# Designing a Binder for the Serine and Acid Face of a Small Metal-Transport Domain

## The site and the starting interface

This binding site sets a mixed chemical problem. Small polar serines sit close to greasy side chains, and acidic residues lie a short way off, so a binder has to offer polar, nonpolar and positively charged groups, each in its proper place. The target is a heavy metal transporter from Candidatus Woesearchaeota, possibly just one domain of it. Proteins of this family typically hold metal ions with a pair of cysteines.

Target sequence: MKTINIQTTGMHCSSCEMLVSEALEDLPGVSKAAADHKTGKISVTFDEQQSSVEAIKDCIKEQGYEA

Starting binder sequence: GSIIIEFKNKLIVVELIIHGEEYVQLKVGIDDAKTDEPLKAIRIRIPTKNASIEELEREIIERVLELAKEYIEESSFEELKKILRERAKELINQ

Co-folded model of the target and the binder:
């Protein structure tokens, strides 16, 4: 398991944090995601053999945020 | 695009994200306006072929009211629907 922090832009509300965290946790290999809309940082814990930083960033972009 | 509606001490957040010609993602969230606490949120994907202006407006209203049942009195829903009809058109046309 590895934990990374990804800087994003475009997230403006607390329920937005909830939705992006749920979307990331639905990815294979992701065990935990926590988003902070005030800083734009998303912390993701994942299994590198099942997921990747690229897949995580793609999910964030699908949610409508820049990563 | 997105809109934020403050109504009865709640913040209702609606976002539409267009993913090419395949689908539109609709996100609806409700936060406590005083504490900024997230109360509930949902997301759905609507195939682009089903994403007419009328269909998106209907989906926005229905999904917002679905979330609102737990946090806003049903006696206020007619007022909320009127606000949603106007604001949903703004969002769809962004």
């Amino acid at each position: 398991m590895k934990t990374i922090n990804i800087q994003t832009t475009g997230m403006h509300c607390s329920s937005c944090e909830m939705l992006v965290s749920e979307a990331l946790e639905d990815l294979p290999g992701v065990s935990k995601a926590a988003a902070d809309h005030k800083t734009g940082k998303i912390s993701v814990t994942f299994d590198e053999q099942q997921s990747s930083v690229e897949a995580i960033k793609d999910c964030i972009k699908e949610q409508g945020y820049e990563a | 695009g997105s809109i934020i509606i403050e109504f009865k001490n709640k913040l209702i957040v609606v976002e539409l994200i267009i993913h090419g010609e395949e689908y539109v993602q609709l996100k609806v969230g409700i936060d406590d306006a005083k504490t900024d606490e997230p109360l509930k949120a949902i997301r759905i994907r609507i195939p682009t072929k089903n994403a007419s202006i009328e269909e998106l407006e209907r989906e926005i209203i229905e999904r917002v009211l679905e979330l609102a049942k737990e946090y806003i009195e049903e006696s206020s829903f007619e007022e909320l629907k009127k606000i949603l009809r106007e604001r949903a058109k703004e969002l769809i046309n962004q």

On the target, Ser14, Ser15, Met18, Leu19, Glu22, Ala23 and Asp26 lie in one helical stretch, and Lys61, Glu62 and Gln63 in another. Cys13, Gly64 and Tyr65 belong to loops. The binder meets them mainly with its strands 2, 3 and 4.

No laboratory measurement of binding stands behind these notes: the structures and the outcomes were all computed. Each step changed the best design so far, called the parent. Substitutions were carried forward only when the new design was predicted to bind better than the parent.

## The two ends of strands 3 and 4

Step 1 combined Asp31Trp, on the binder's strand 3, with Arg43Lys, on strand 4. The pair was predicted to impair binding severely. In the parent, the Asp31 side chain hydrogen-bonded to the backbone of target Ser14 and Ser15 and to Ser15 itself, while lying against Ser14. Arg43 rested on Ala23 and formed a salt bridge with Asp26. The model of the variant gave no reliable placement, so its new contacts cannot be read. Tryptophan's bulk and lack of charge probably suited the serines poorly, but lysine at 43 keeps the positive charge, and the step cannot divide the blame.

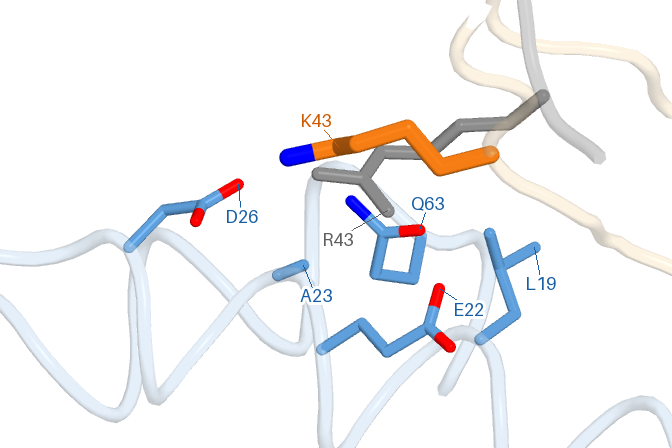
Arg43Lys on the binder, with the old side chain in gray, the new one in orange and target residues Leu19, Glu22, Ala23, Asp26 and Gln63 in blue. Each close-up shows one of several predicted models, with close polar atoms joined by dashes; some don't hold up in repeat predictions, and the text doesn't count them.

Step 2 made a single substitution on strand 3, Gln25Lys. It was computed to be strongly unfavorable. The Gln25 side chain had hydrogen-bonded to the backbone of target Glu62. With lysine there, the predicted complex was too uncertain to show what replaced that bond. A positive charge may have been unwelcome at this spot, yet Glu62 is itself acidic, so the contacts leave the result largely unexplained.

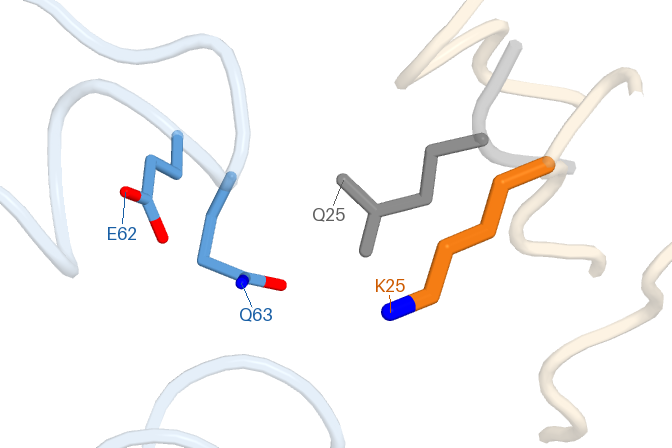
Gln25Lys on the binder, shown with target residues Glu62 and Gln63.

## The serine corner

Step 3 paired Pro38Leu with Ile42Gln, both on strand 4. The design became a much poorer predicted binder. Pro38 had nestled against target Ser14, Ser15 and Met18, whereas Ile42 had only grazed Leu19. Neither new side chain could be placed with confidence. Leucine may have been too large for the space beside the serines, and glutamine put a polar group near a greasy leucine; the two effects were not separated.

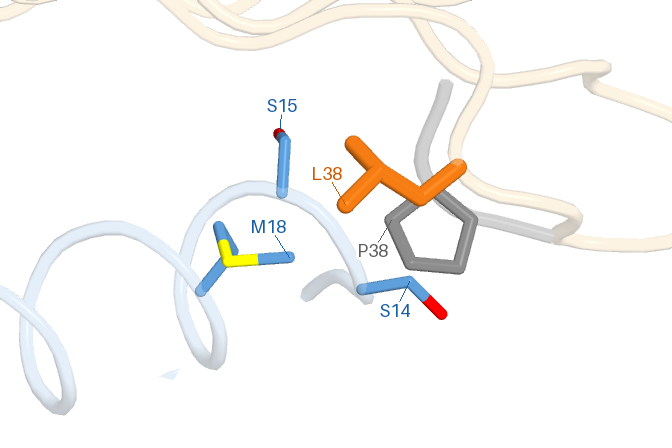
Pro38Leu on the binder, shown with target residues Ser14, Ser15 and Met18.

Step 4 returned to position 31 with Asp31Ser and added Lys40Leu on strand 4. Again the predicted effect was strongly negative. Asp31 brought its hydrogen bonds to Ser14 and Ser15, while Lys40 made only slight contact with Ser15 and Met18. Serine can still hydrogen-bond, but it is shorter and carries no charge, which may have weakened the hold on the target's serines. Because Lys40 changed too, and the modelled pose was unreliable, that remains a suggestion.

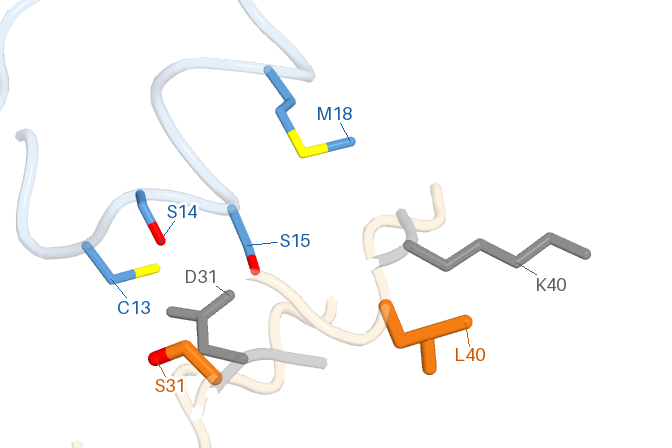
Asp31Ser and Lys40Leu on the binder, shown with target residues Cys13, Ser14, Ser15 and Met18.

Step 5 joined Pro38Leu to Lys40His. Predicted binding was again far worse than the parent's. The parent's proline was the main contact of the two, touching Ser14, Ser15 and Met18, with Lys40 at the margin. The new arrangement could not be resolved. Leucine's extra size is a plausible cause, but histidine arrived with it, so neither can be singled out.

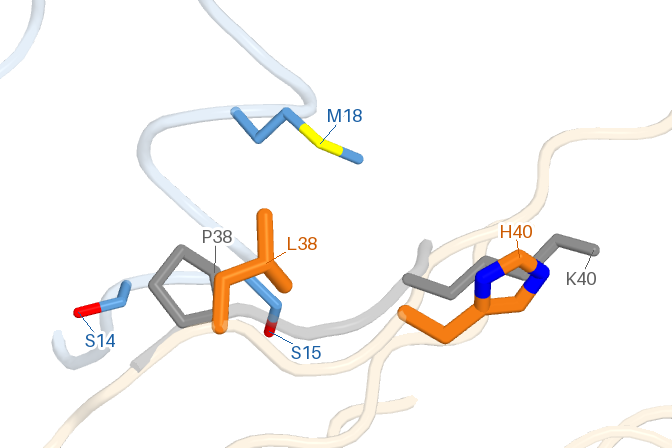
Pro38Leu and Lys40His on the binder, shown with target residues Ser14, Ser15 and Met18.

Step 6 placed leucine at both serine-facing positions, Asp31Leu and Pro38Leu. This, too, was predicted to impair binding by a wide margin. Asp31's hydrogen bonds and Pro38's snug contact both met the same pair of target serines. Leucine at 31 cannot hydrogen-bond through its side chain, so a greasy replacement probably left polar groups on the target unsatisfied. No trustworthy pose emerged to test that idea.

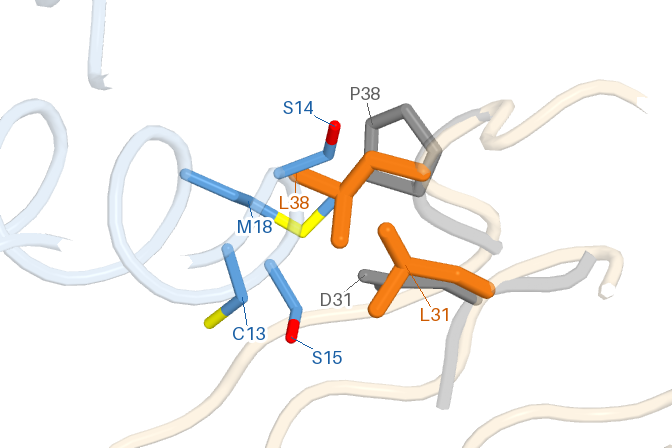
Asp31Leu and Pro38Leu on the binder, laid onto the earlier design's pose, with target residues Cys13, Ser14, Ser15 and Met18.

Step 7 was Asp36Trp, at the start of strand 4's contact with the target. On its own, this substitution was computed to be highly unfavorable. Asp36 had bonded to target Ser14 through both its backbone and its side chain. Tryptophan is large and uncharged, and it probably could not replace the small acid's side-chain bond beside a serine. The model did not settle on a position for it, so the fate of the backbone bond is unknown.

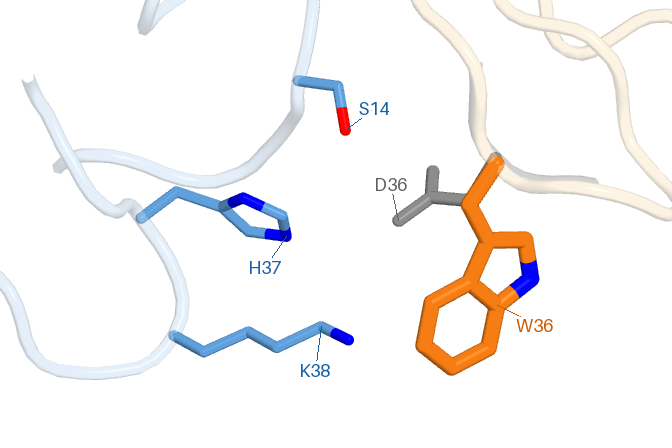
Asp36Trp on the binder, shown with target residues Ser14, His37 and Lys38.

## From Tyr65 to Leu19 and Glu62

Step 8 was Lys27Thr, in the middle of strand 3. The variant was predicted to bind worse, a plain loss. Lys27 had reached across several features of the target: its side chain lay along Leu19 and hydrogen-bonded to the backbone of Gln63 and to Tyr65. Threonine is much shorter and uncharged, so it probably could not span the same ground. Its own contacts could not be read with confidence.

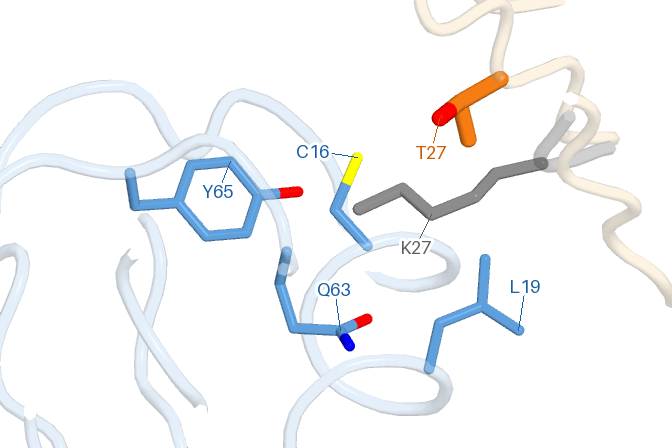
Lys27Thr on the binder, shown with target residues Cys16, Leu19, Gln63 and Tyr65.

Step 9 combined Ala41Gly, on strand 4, with Lys49Arg, in a binder loop. The pair was predicted to improve binding, and both substitutions passed into the parent. Ala41 had rested on target Leu19; Gly41 made only light contact with Met18 and Leu19. Meanwhile Arg43, itself unchanged, now lay against Leu19 as well. Removing a methyl group may have made room for that arginine. Position 49 had no lasting contact with the target before or after, but its share in the gain cannot be excluded.

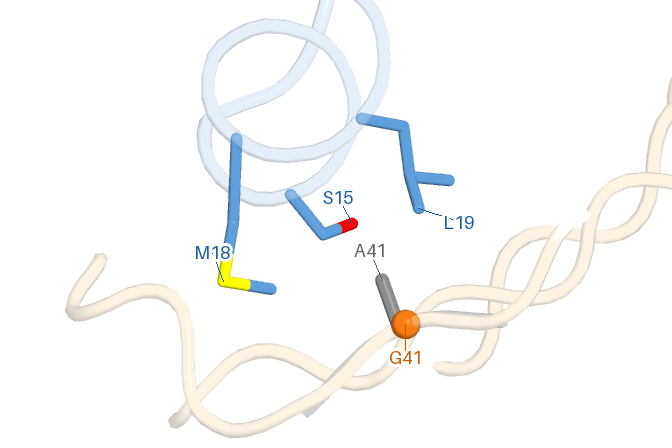
Ala41Gly on the binder, shown with target residues Ser15, Met18 and Leu19.

Step 10 was Arg45His, further along strand 4. It yielded a poorer predicted binder. Arg45 had formed a salt bridge with target Glu62, and His45 merely brushed that residue. Histidine is shorter than arginine and usually mostly uncharged at neutral pH, so the loss of the charge pairing offers a sensible explanation.

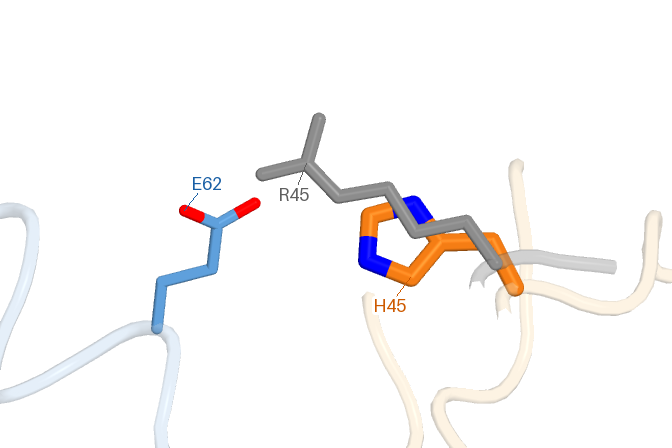
Arg45His on the binder, shown with target residue Glu62.

Step 11 was Ile42Phe, also on strand 4. The predicted effect was negative. Ile42 had touched Leu19 only lightly, and Phe42 did the same. The contacts therefore do not explain the result. Phenylalanine's larger aromatic ring may have fitted less well, but nothing in the interface confirms it.

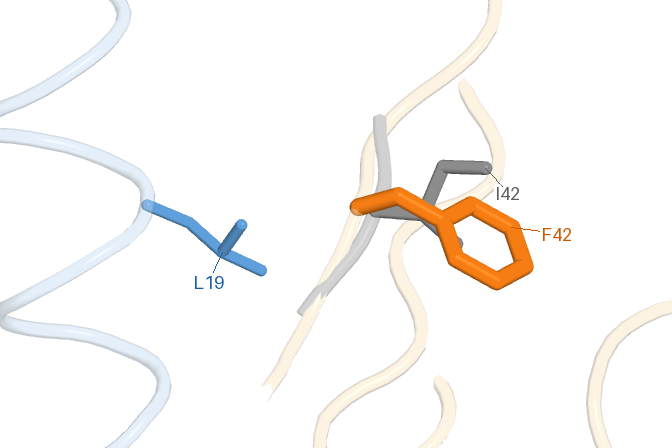
Ile42Phe on the binder, shown with target residue Leu19.

## The Gly64 loop and the Met18 side

Step 12 made two conservative changes, Ile17Leu on strand 2 and Ile30Val on strand 3. Even so, predicted binding was far worse. Ile17 had sat against target Gln63 and Gly64, while Ile30 had lightly touched Ser15. All these side chains are nonpolar, so polarity cannot account for the drop. With no dependable pose and both residues altered, the cause stays open.

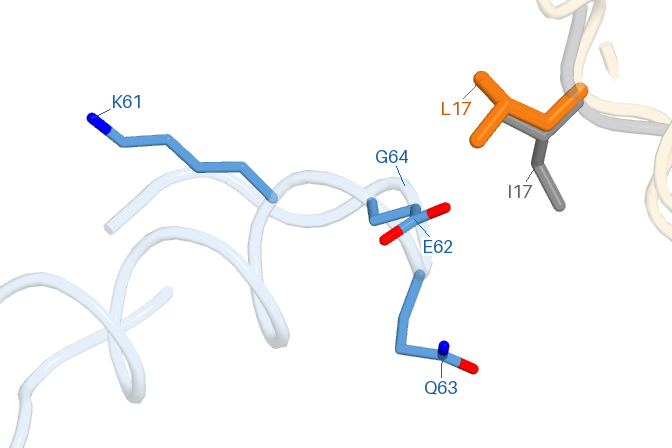
Ile17Leu on the binder, shown with target residues Lys61, Glu62, Gln63 and Gly64.

Step 13 was Pro38Ala, the only substitution in its step. The new design was predicted to bind better than the parent, and alanine was kept. In the parent of this step, Pro38 lay against Ser14 and Ser15; Ala38 held both and also settled against Met18. A small nonpolar side chain seems to suit this meeting point of serines and methionine.

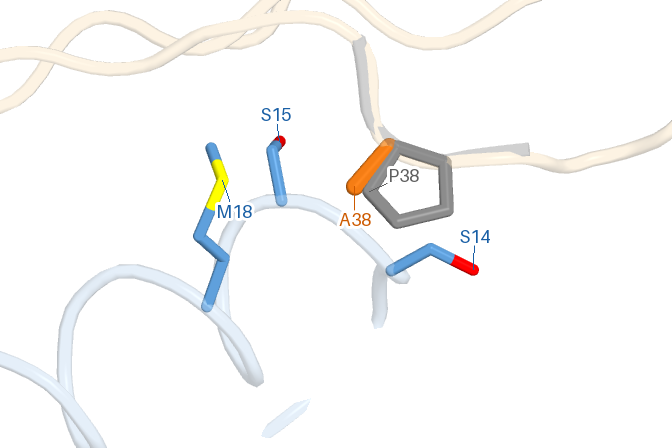
Pro38Ala on the binder, shown with target residues Ser14, Ser15 and Met18.

Step 14 was Gly41Tyr, which refilled the position opened in step 9. The outcome was a worse predicted binder, despite a richer set of contacts. Tyr41 covered target Ser15, Met18 and Leu19 and hydrogen-bonded to Glu22. Elsewhere, binder Glu15 gained a hydrogen bond to Tyr65, and Asp36 one to Ser14. In exchange, Asp31 no longer lay against Ser15, nor Ala38 against Met18. The large ring may have disturbed these neighbors, and its added contacts evidently did not make up for the cost in the prediction.

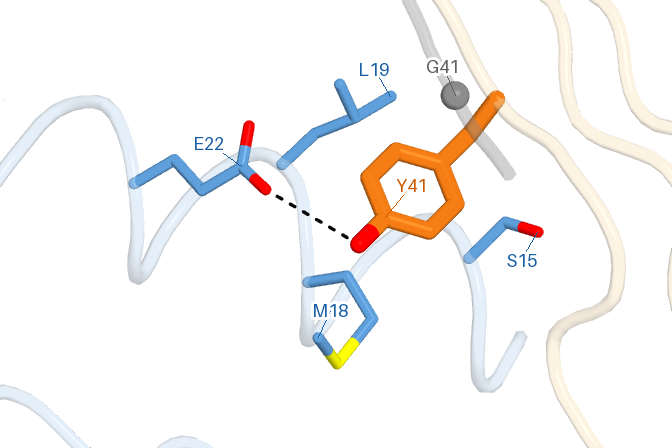
Gly41Tyr on the binder, shown with target residues Ser15, Met18, Leu19 and Glu22.

Step 15 was Ala38Gly, trimming the side chain at 38 to nothing. It was computed to be unfavorable. Ala38 had nestled against Ser14, Ser15 and Met18; Gly38 only skimmed the same residues, and Asp31 lost its close contact with Ser15. Glycine has no side chain to cover the nonpolar surface, which fits the result.

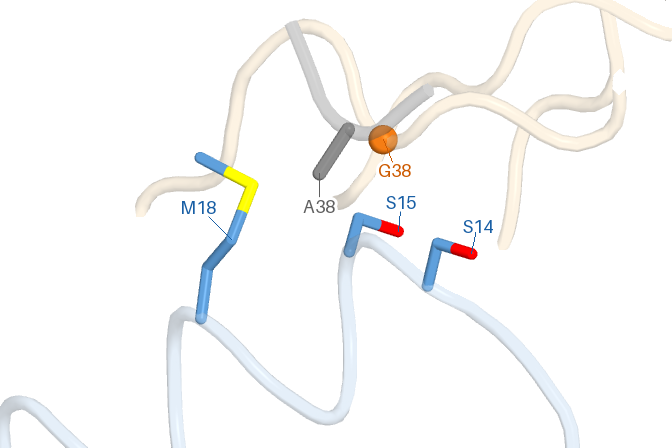
Ala38Gly on the binder, shown with target residues Ser14, Ser15 and Met18.

## Strand 3, from Glu62 to Ser14

Step 16 joined Gln25Leu, on strand 3, to Glu54Arg, on the binder's first helix. The pair was predicted to improve binding, and both changes entered the parent. The Gln25 side chain had hydrogen-bonded to the backbone of target Glu62 and to Gln63; Leu25 gave up those bonds and lay against Gln63. Nearby, Tyr23 now rested on Glu62, while Lys27 no longer lay against Leu19. Nonpolar contact may have repaid the lost hydrogen bonds. Position 54 had no lasting contact with the target in either design, yet the gain belongs to the pair.

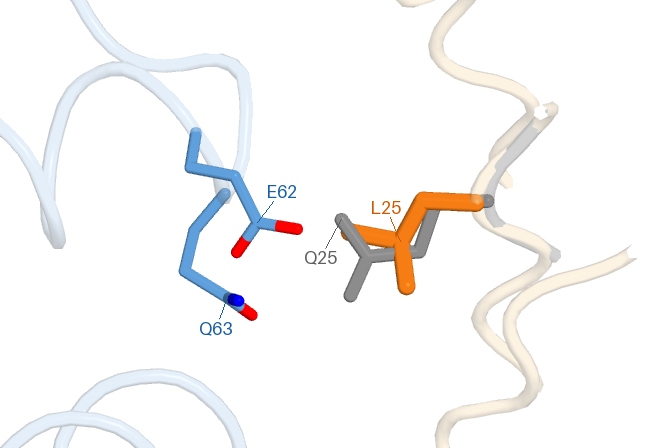
Gln25Leu on the binder, shown with target residues Glu62 and Gln63.

Step 17 put asparagine at two neighboring contact positions, Asp31Asn and Ala38Asn. The result was a drastically poorer predicted binder, so the parent stayed as it was. Asp31 had supplied hydrogen bonds to Ser14 and Ser15, and Ala38 had covered both serines and Met18. Asparagine removes the charge at 31 and brings a larger, polar group to 38. Either could have done harm, and the unresolved pose does not show which.

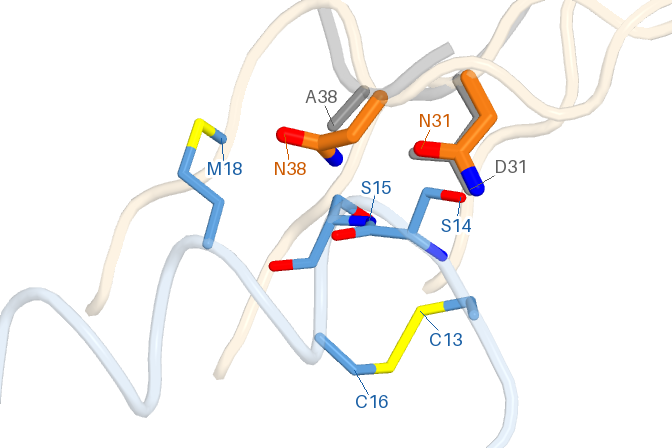
Asp31Asn and Ala38Asn on the binder, laid onto the earlier design's pose, with target residues Cys13, Ser14, Ser15, Cys16 and Met18.

## The final design and what this target wants

The best design was therefore the one from step 16. It carries Gln25Leu, Pro38Ala, Ala41Gly, Lys49Arg and Glu54Arg, and it is predicted to bind far better than the starting design, through an interface modelled with confidence.

Final binder sequence: GSIIIEFKNKLIVVELIIHGEEYVLLKVGIDDAKTDEALKGIRIRIPTRNASIRELEREIIERVLELAKEYIEESSFEELKKILRERAKELINQ

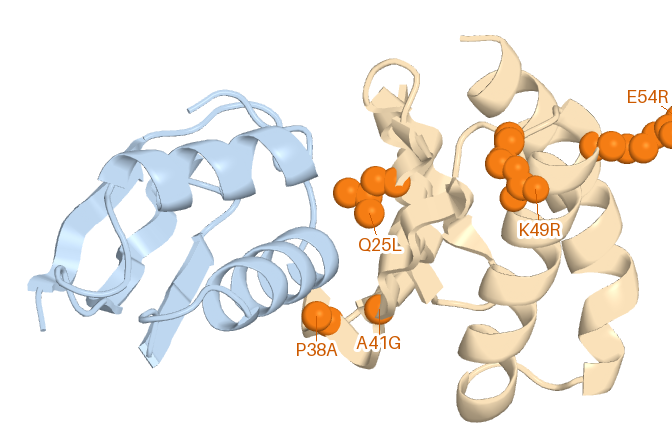
The whole final complex, with the target in pale blue, the binder in pale orange and the side chains that differ from the start as orange spheres.

At the serine corner, the predictions favor aspartate at binder positions 31 and 36, facing target Ser14 and Ser15. Tryptophan at 36 was strongly disfavored by itself. Every replacement at 31 also fared badly, but always with a second substitution, so the case for Asp31 is strong without being isolated. Between them, position 38 calls for a small nonpolar side chain. Alanine was predicted to be better than proline, and glycine worse than alanine; leucine and asparagine appeared only in poor combinations.

Along Leu19 and the acidic residues, long positively charged side chains are favored in particular places. Lys27 reaches Gln63 and Tyr65, Arg43 pairs with Asp26 and Arg45 pairs with Glu62. Shortening position 27 or 45 was predicted to cost binding, while position 43 was tested only alongside a change at 31. Positive charge is not welcome everywhere: lysine at 25 was strongly disfavored, whereas leucine there belonged to a favorable pair.

Position 41 appears to prefer little bulk. Glycine arrived in a favorable pair, and tyrosine was then predicted to be worse despite its additional contacts. Isoleucine at 42 was favored over phenylalanine, and Ile17 and Ile30 are best left together until they are tested apart. The broader lesson is to match size and charge position by position, and not to take a longer list of contacts as proof of a better predicted binder.